Shaping a minibinder for a Bacillota N-acetyltransferase

The target is an N-acetyltransferase from Bacillota: MNWEISRILDNQVGDFSSILMEATEWLRRTGKEMWTSEQVSVDSLLMVCAPEEMFLGYIDGVPAATMILQENDEIFWPDAPKGESLFLHKLSVRRRFAGTSLAVEMINWAKLKAKHDSKKFLRLDCAADRGKLCRFYEAQGFEKVREQVMFGTWPTAFYELATAY

The starting binder has 87 residues: MSEEFIKFILEELAKAENNLEELLEVLYELKKLKRDVKREGSNDPETKKELEDLEILIEIAIAMILEQMEEVAKNGTKLKKPPSQYN

Predicted starting complex, target first:
Amino acid sequence: MNWEISRILDNQVGDFSSILMEATEWLRRTGKEMWTSEQVSVDSLLMVCAPEEMFLGYIDGVPAATMILQENDEIFWPDAPKGESLFLHKLSVRRRFAGTSLAVEMINWAKLKAKHDSKKFLRLDCAADRGKLCRFYEAQGFEKVREQVMFGTWPTAFYELATAY
Amino acid sequence: MSEEFIKFILEELAKAENNLEELLEVLYELKKLKRDVKREGSNDPETKKELEDLEILIEIAIAMILEQMEEVAKNGTKLKKPPSQYN
Repeated sequence: MNWEISRILDNQVGDFSSILMEATEWLRRTGKEMWTSEQVSVDSLLMVCAPEEMFLGYIDGVPAATMILQENDEIFWPDAPKGESLFLHKLSVRRRFAGTSLAVEMINWAKLKAKHDSKKFLRLDCAADRGKLCRFYEAQGFEKVREQVMFGTWPTAFYELATAY
Repeated sequence: MSEEFIKFILEELAKAENNLEELLEVLYELKKLKRDVKREGSNDPETKKELEDLEILIEIAIAMILEQMEEVAKNGTKLKKPPSQYN
């Protein structure tokens, strides 16, 4: 299996959106709906992130995975000092590539980027009631530092991993 | 520009009142504006300072929106869809 990870080109936001729409539909069918299809449309993605913050993982040249890496997360980490962290969002792998190591490789790439960008932490939030997801991030070396119900409804686990030692 | 921005924020807060969905949409618009201001840049010192000042105002506005969202949620109102950045 040959994988590559890179920042998208501006004309690839559609490919990025397509992978997230597949994930949204799969989560909906399995009773785990989280995002709506509108929330991961091209227009909606561009409201919350720039193409420079979007990354695709490829298997043998085929777009297979997404992630967003941002320097700020005002919603979930409003008190994080500027320049301290890289924030991971929207990690998803296409269903036909589930069971590969690509999700782990995406996270490893993000860890290296955080180090190269001189960040102290790679941070994320995830649904605290999704035990498999939480254990996946813990297996990647993330430590849960807080758990909180956000905005009255959304149980949230907050994870960080030190990237500057 | 500062006066218009503050007026816009106060009007959006008043219109949204206890509607978490509307508050979140304003917050997304502010986050996009913050990115656009940050990318603008300038070699002109006066323009650079104006952009830096605007970025600070946007950060304050985001904090105000988040505080109101938290207050509204404490009073029993619930956000129907997760924030876009929820994983």

The binder's second helix lies against target Met47 and Val48, its second and third helices flank Glu74 and Ile75, and the third also meets Phe151. Its C-terminal tail reaches the target strands bearing His89 and Asp125. Nothing here is measured: both the structures and the effect of each mutation are computed.

What happens when the binder's leucine 20, in helix 2, is changed to glutamate and lysine 78, in the tail, to leucine? Predicted affinity falls sharply. Glu20 only grazes target Phe151, as leucine did, while Leu78 settles against target Gly152 and Thr153. Binder Leu79 loses a backbone hydrogen bond to target Trp154, so the tail may be seated less well.

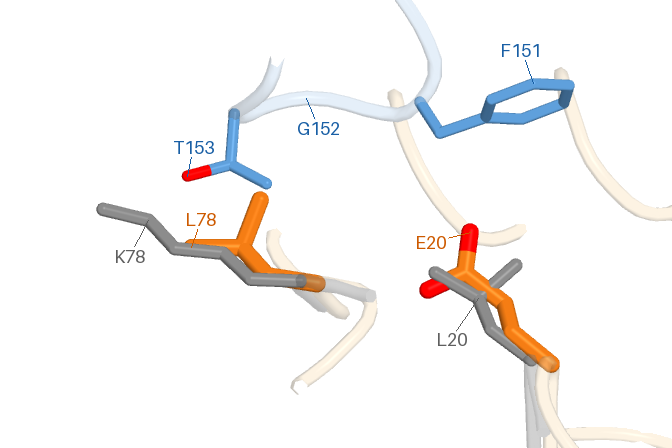
Lysine 78 to leucine and leucine 20 to glutamate near target Phe151, Gly152 and Thr153, with old side chains gray, new ones orange and target residues blue. In every panel, a dashed line is a polar contact in that particular model; the discussion ignores those that don't recur across predictions.

How does the binder fare with tyrosine 28 to asparagine, in helix 2, and lysine 78 to arginine? It ranks lower. Arg78 gains a hydrogen bond to the target's Gly152 backbone, but the small, polar Asn28 hardly reaches target Val48, where tyrosine rested. That lost cover may outweigh the new bond.

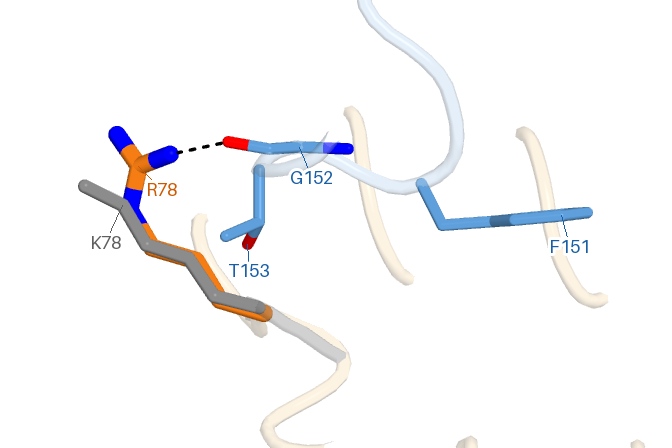
Lysine 78 to arginine beside target Phe151, Gly152 and Thr153.

What about serine 84 to valine and glutamine 85 to leucine, both in the tail? Predicted binding is essentially unchanged. Val84 adds contact with target Gln39, while Leu85 gives up a hydrogen bond to target Gln70 and contact with Phe76 but reaches Val48. The gains and losses may cancel, and the starting design remains the current lead.

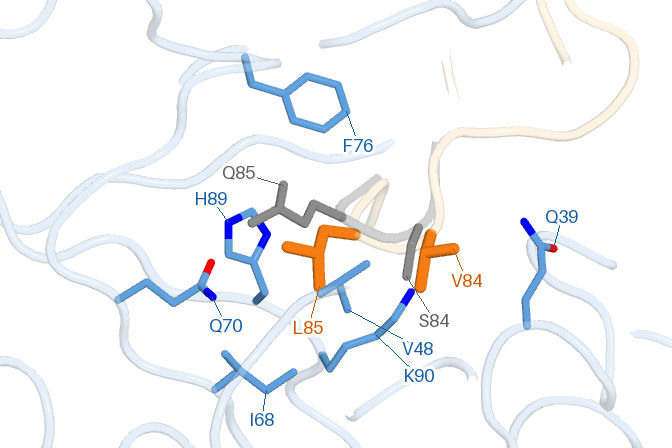
Glutamine 85 to leucine and serine 84 to valine near target Gln39, Val48, Gln70 and His89.

Suppose the round takes leucine 20 to methionine and, in helix 3, isoleucine 62 to methionine? The variant underperforms in silico. Met20 reaches target Phe151 and Met62 keeps contact with target Glu74. However, two salt bridges disappear, from binder Lys34 to target Glu74 and from binder Glu59 to target Lys82, which could explain the drop.

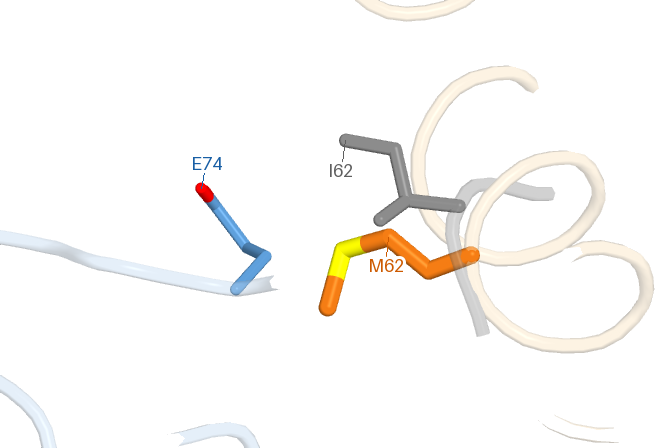
Isoleucine 62 to methionine beside target Glu74.

What follows from tyrosine 28 to valine, leucine 66 to tyrosine in helix 3, and lysine 81 to tyrosine in the tail? The trio is predicted to destabilize the complex greatly. Tyr66 adds a hydrogen bond to the target's Ile75 backbone, but Val28 trades target Val48 for Met47, and Tyr81 trades Gln39 for Glu33. Binder Leu79 again loses its bond to target Trp154, hinting that the larger rings shift the fit.

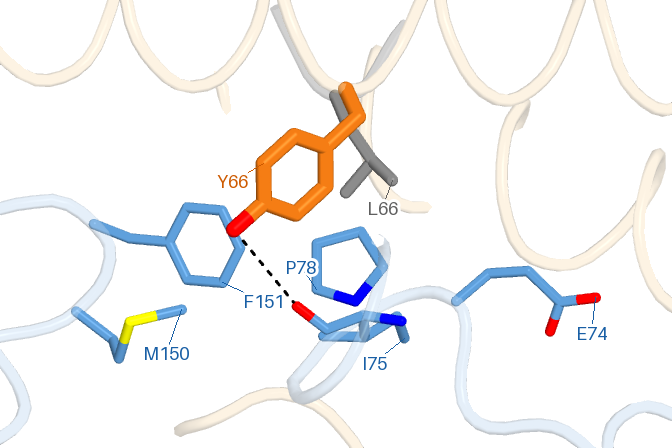
Leucine 66 to tyrosine near target Ile75, Pro78 and Phe151.

How do isoleucine 62 to phenylalanine and, in the tail, tyrosine 86 to alanine compare? They rank far lower, and the binder can no longer be placed reliably. Tyr86 had nestled among target Met34, Phe76, Ala127 and Trp154, a space alanine cannot fill. That is a likely cause, though Phe62 might also crowd target Glu74.

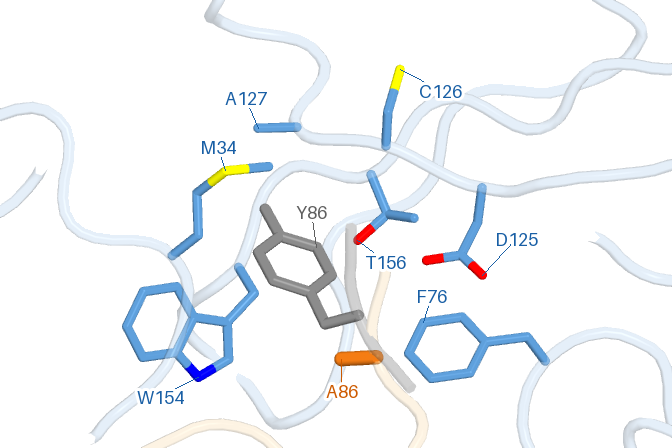
Tyrosine 86 to alanine among target Met34, Phe76, Ala127 and Trp154.

What comes of lysine 31 to glutamine, in helix 2, with serine 84 to isoleucine? Predicted affinity rises, and this becomes the current lead. Gln31 replaces a salt bridge to target Glu74 with a hydrogen bond. Ile84 keeps the backbone bond to target Lys90 and touches Gln39 as well as Val48. Extra buried surface may help, although valine made the same contacts in a pair that brought no gain.

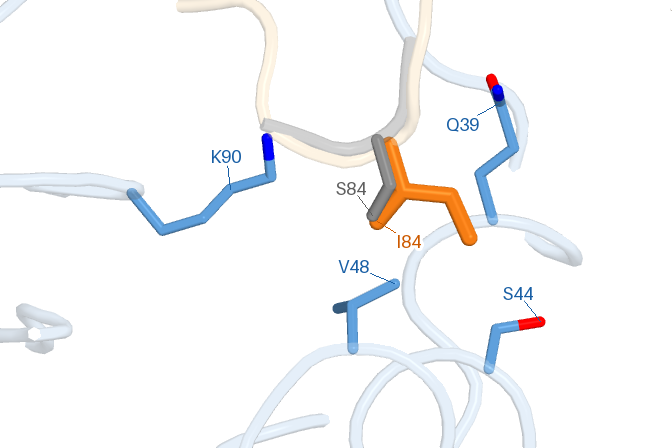
Serine 84 to isoleucine near target Gln39, Val48 and Lys90.

Now take arginine 35 to methionine in helix 2, with threonine 77 to isoleucine and proline 82 to aspartate in the tail: what results? Predicted binding is greatly reduced, and the binder's position becomes uncertain. Methionine cannot supply Arg35's hydrogen bonds to the backbone of target Leu46 and Met47, and aspartate puts charge where proline lay against target Trp154. Either could be costly, whereas Thr77 only brushed target Phe151.

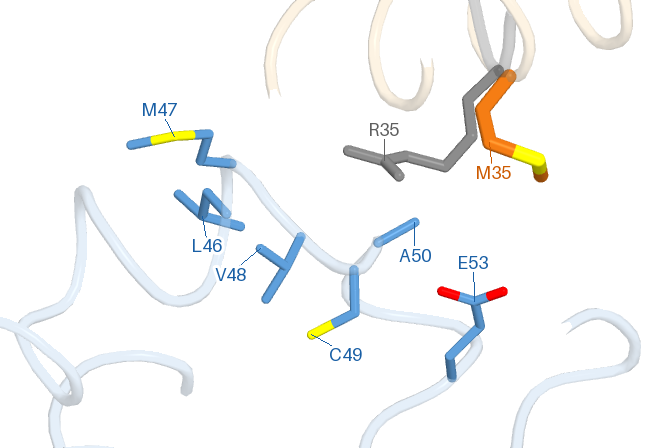
Arginine 35 to methionine, overlaid on the earlier pose, near target Leu46, Met47 and Val48.

What is the effect of alanine 73 to glutamate, in helix 3, and glutamine 85 to glutamate? The design ranks lower. Glu73 adds a hydrogen bond to the target's Phe151 backbone, Glu85 moves from target Val48 to Ile75, and binder Lys34 loses its salt bridge. Placing a charge against the Phe151 ring may be unfavorable.

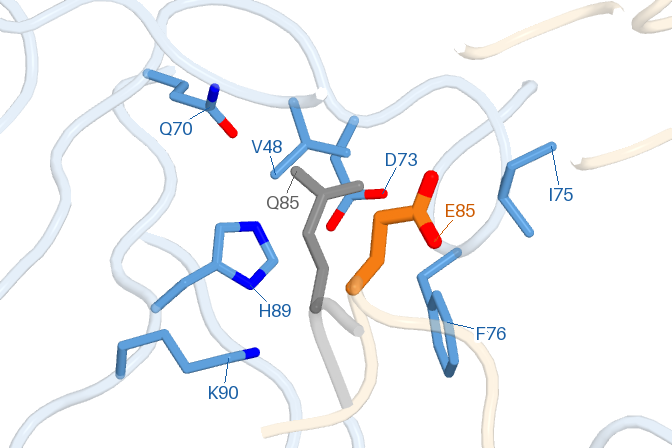
Glutamine 85 to glutamate near target Val48, Ile75, Phe76 and His89.

And glutamine 31 to lysine, isoleucine 84 to serine and glutamine 85 to glutamate together? Predicted affinity holds about level, and the current lead stays. Lys31 restores its salt bridge, Ser84 adds a hydrogen bond to target Lys90, and Glu85 sits near the like-charged target Asp73. Glu85 is thus tolerated in this setting, which casts some suspicion on binder Glu73 in the previous round.

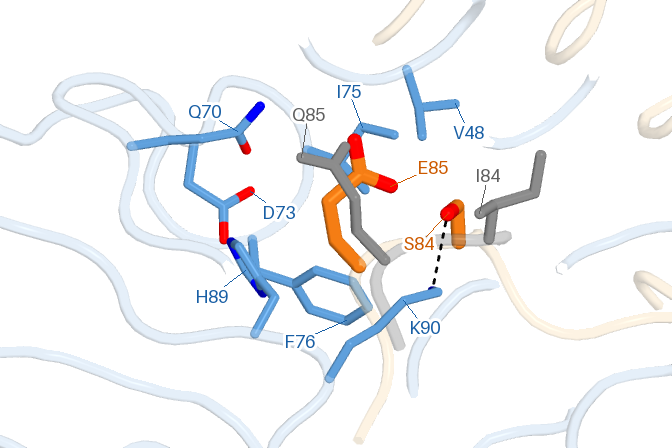
Glutamine 85 to glutamate and isoleucine 84 to serine near target Val48, Asp73 and Lys90.

Where do alanine 73 to serine and tyrosine 86 to phenylalanine leave the design? It underperforms in silico. Ser73 still touches target Phe151, and Phe86 keeps most of tyrosine's neighbors but, lacking the hydroxyl, loses the hydrogen bond to the target's Pro155 backbone. That bond may matter, though the serine could share the blame.

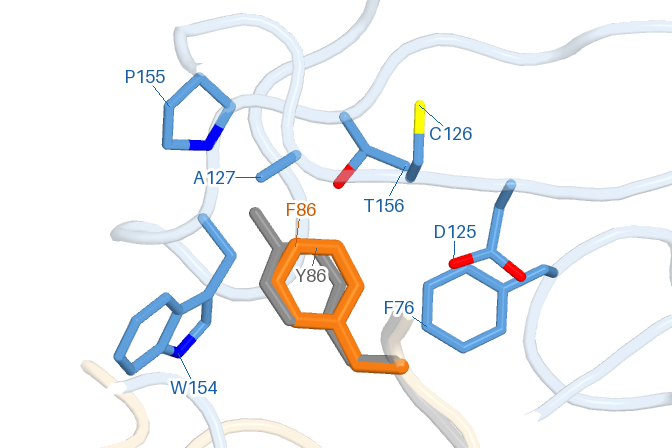
Tyrosine 86 to phenylalanine near target Phe76, Trp154 and Pro155.

What if the tail takes lysine 80 to tryptophan, glutamine 85 to threonine and asparagine 87 to isoleucine? The variant ranks far lower, with no dependable binding pose. Lys80 only skimmed target Trp154 and Gln85 lay against target His89, while Asn87 hydrogen-bonded to the backbone of target Lys90 and Asp125. Isoleucine's side chain cannot do that, making it a plausible but unisolated cause.

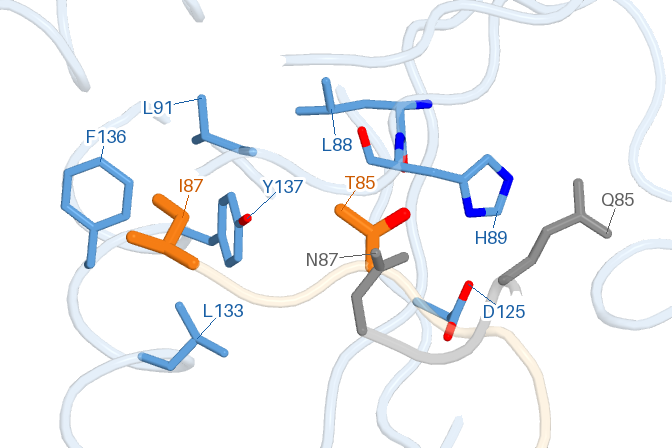
Asparagine 87 to isoleucine and glutamine 85 to threonine, overlaid on the earlier pose, near target His89 and Asp125.

What does isoleucine 62 to methionine do alongside glutamine 85 to phenylalanine? Predicted affinity falls steeply. Met62 adds contact with target Ile75, and Phe85 exchanges target Phe76 for Gln70. The same two salt bridges vanish as in the earlier Met62 variant, suggesting that methionine disturbs this patch. The bulky ring may add to the cost.

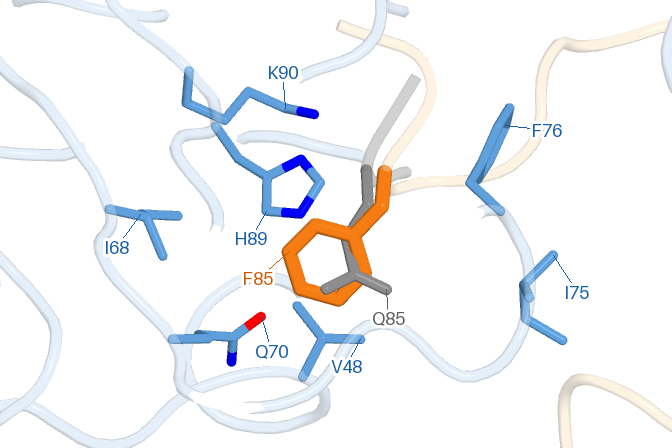
Glutamine 85 to phenylalanine near target Val48, Gln70 and His89.

Consider glutamate 29 to lysine and serine 42 to arginine in helix 2, plus glutamate 59 to aspartate in helix 3: how do they rank? Higher, giving a new current lead. The contacts do not explain it. Positions 29 and 42 make no lasting target contact before or after, and Asp59 loses the salt bridge to target Lys82 and lies near the like-charged Glu74. Added positive charge might suit this acidic target.

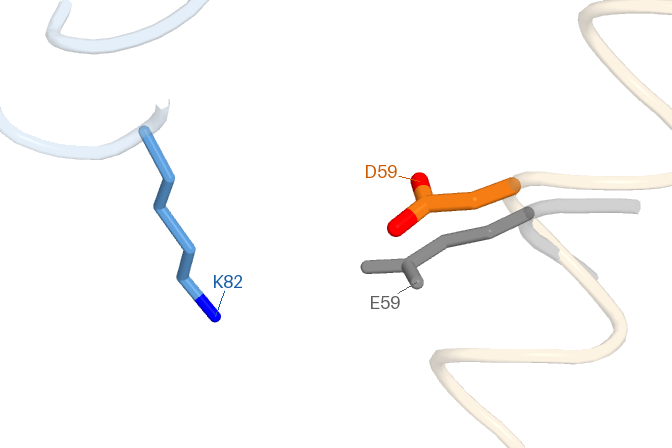
Glutamate 59 to aspartate near target Lys82.

What happens with leucine 27 to isoleucine, in helix 2, and glutamine 85 to leucine? Predicted binding is improved, and both are carried forward. Ile27 stays on target Ile75, while Leu85 drops the hydrogen bond to target Gln70 and adds contact with Lys90. Binder Leu66 and Glu70 also gain contact with target Phe151. Since Leu85 brought no gain alongside Val84, the benefit may depend on Ile27 or other surrounding changes.

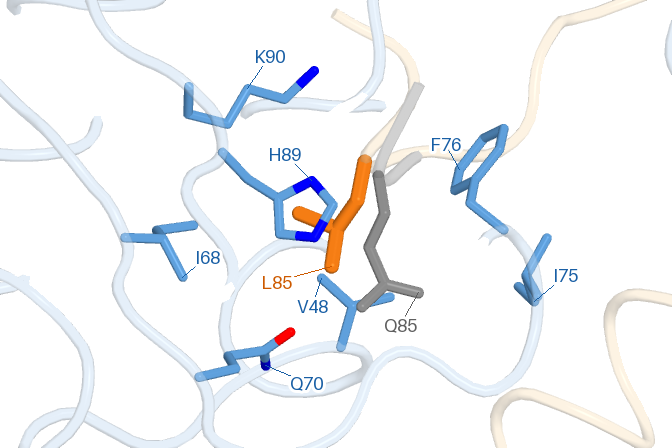
Glutamine 85 to leucine near target Val48, Gln70, His89 and Lys90.

How about leucine 20 to proline and glutamate 25 to phenylalanine in helix 2, with alanine 73 to isoleucine? The rank is about the same, so none is kept. Pro20 makes no lasting contact, Phe25 reaches target Met47, and Ile73 stays on target Phe151. Binder Leu79 loses its hold on target Trp154, perhaps offsetting the gain.

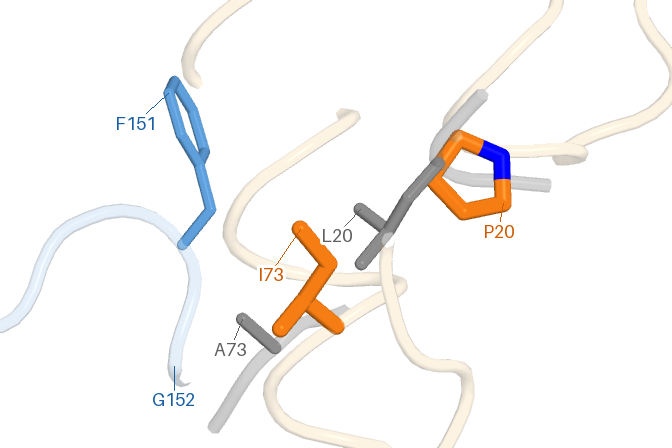
Alanine 73 to isoleucine and leucine 20 to proline near target Phe151 and Gly152.

The best design overall adds Ile27, Lys29, Gln31, Arg42, Asp59, Ile84 and Leu85 to the start and ranks far above it, with a confidently predicted interface: MSEEFIKFILEELAKAENNLEELLEVIYKLQKLKRDVKREGRNDPETKKELEDLEILIDIAIAMILEQMEEVAKNGTKLKKPPILYN

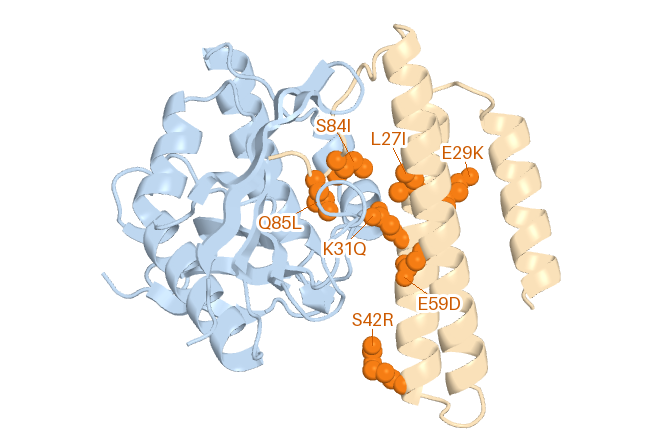
The final complex, with the target pale blue, the binder pale orange and side chains that differ from the start as orange spheres.

The predictions favor a binder whose tail is anchored by Tyr86, with its ring among the target's nonpolar residues and its hydroxyl on the Pro155 backbone, and by Asn87, bonded to the target's backbone at Lys90 and Asp125. Binder Leu79 and Pro82 cover target Trp154, and medium-sized aliphatic side chains suit positions 84 and 85 beside target Val48, though polar ones can also serve.

On the binder's helices, the predictions favor Tyr28 over target Met47 and Val48, Arg35 bonded to the backbone there, and Lys34 with a hydrogen-bond donor at 31 facing target Glu74. Branched aliphatic side chains at 27, 62 and 66 suit the target's Glu74–Ile75 loop, and a nonpolar one at 73 suits Phe151. They argue against shrinking 28 or 86, removing the polar groups at 35, 86 or 87, and placing methionine at 62 or an aromatic ring at 62, 66 or 85. Every mutation came with others, so each preference remains an inference.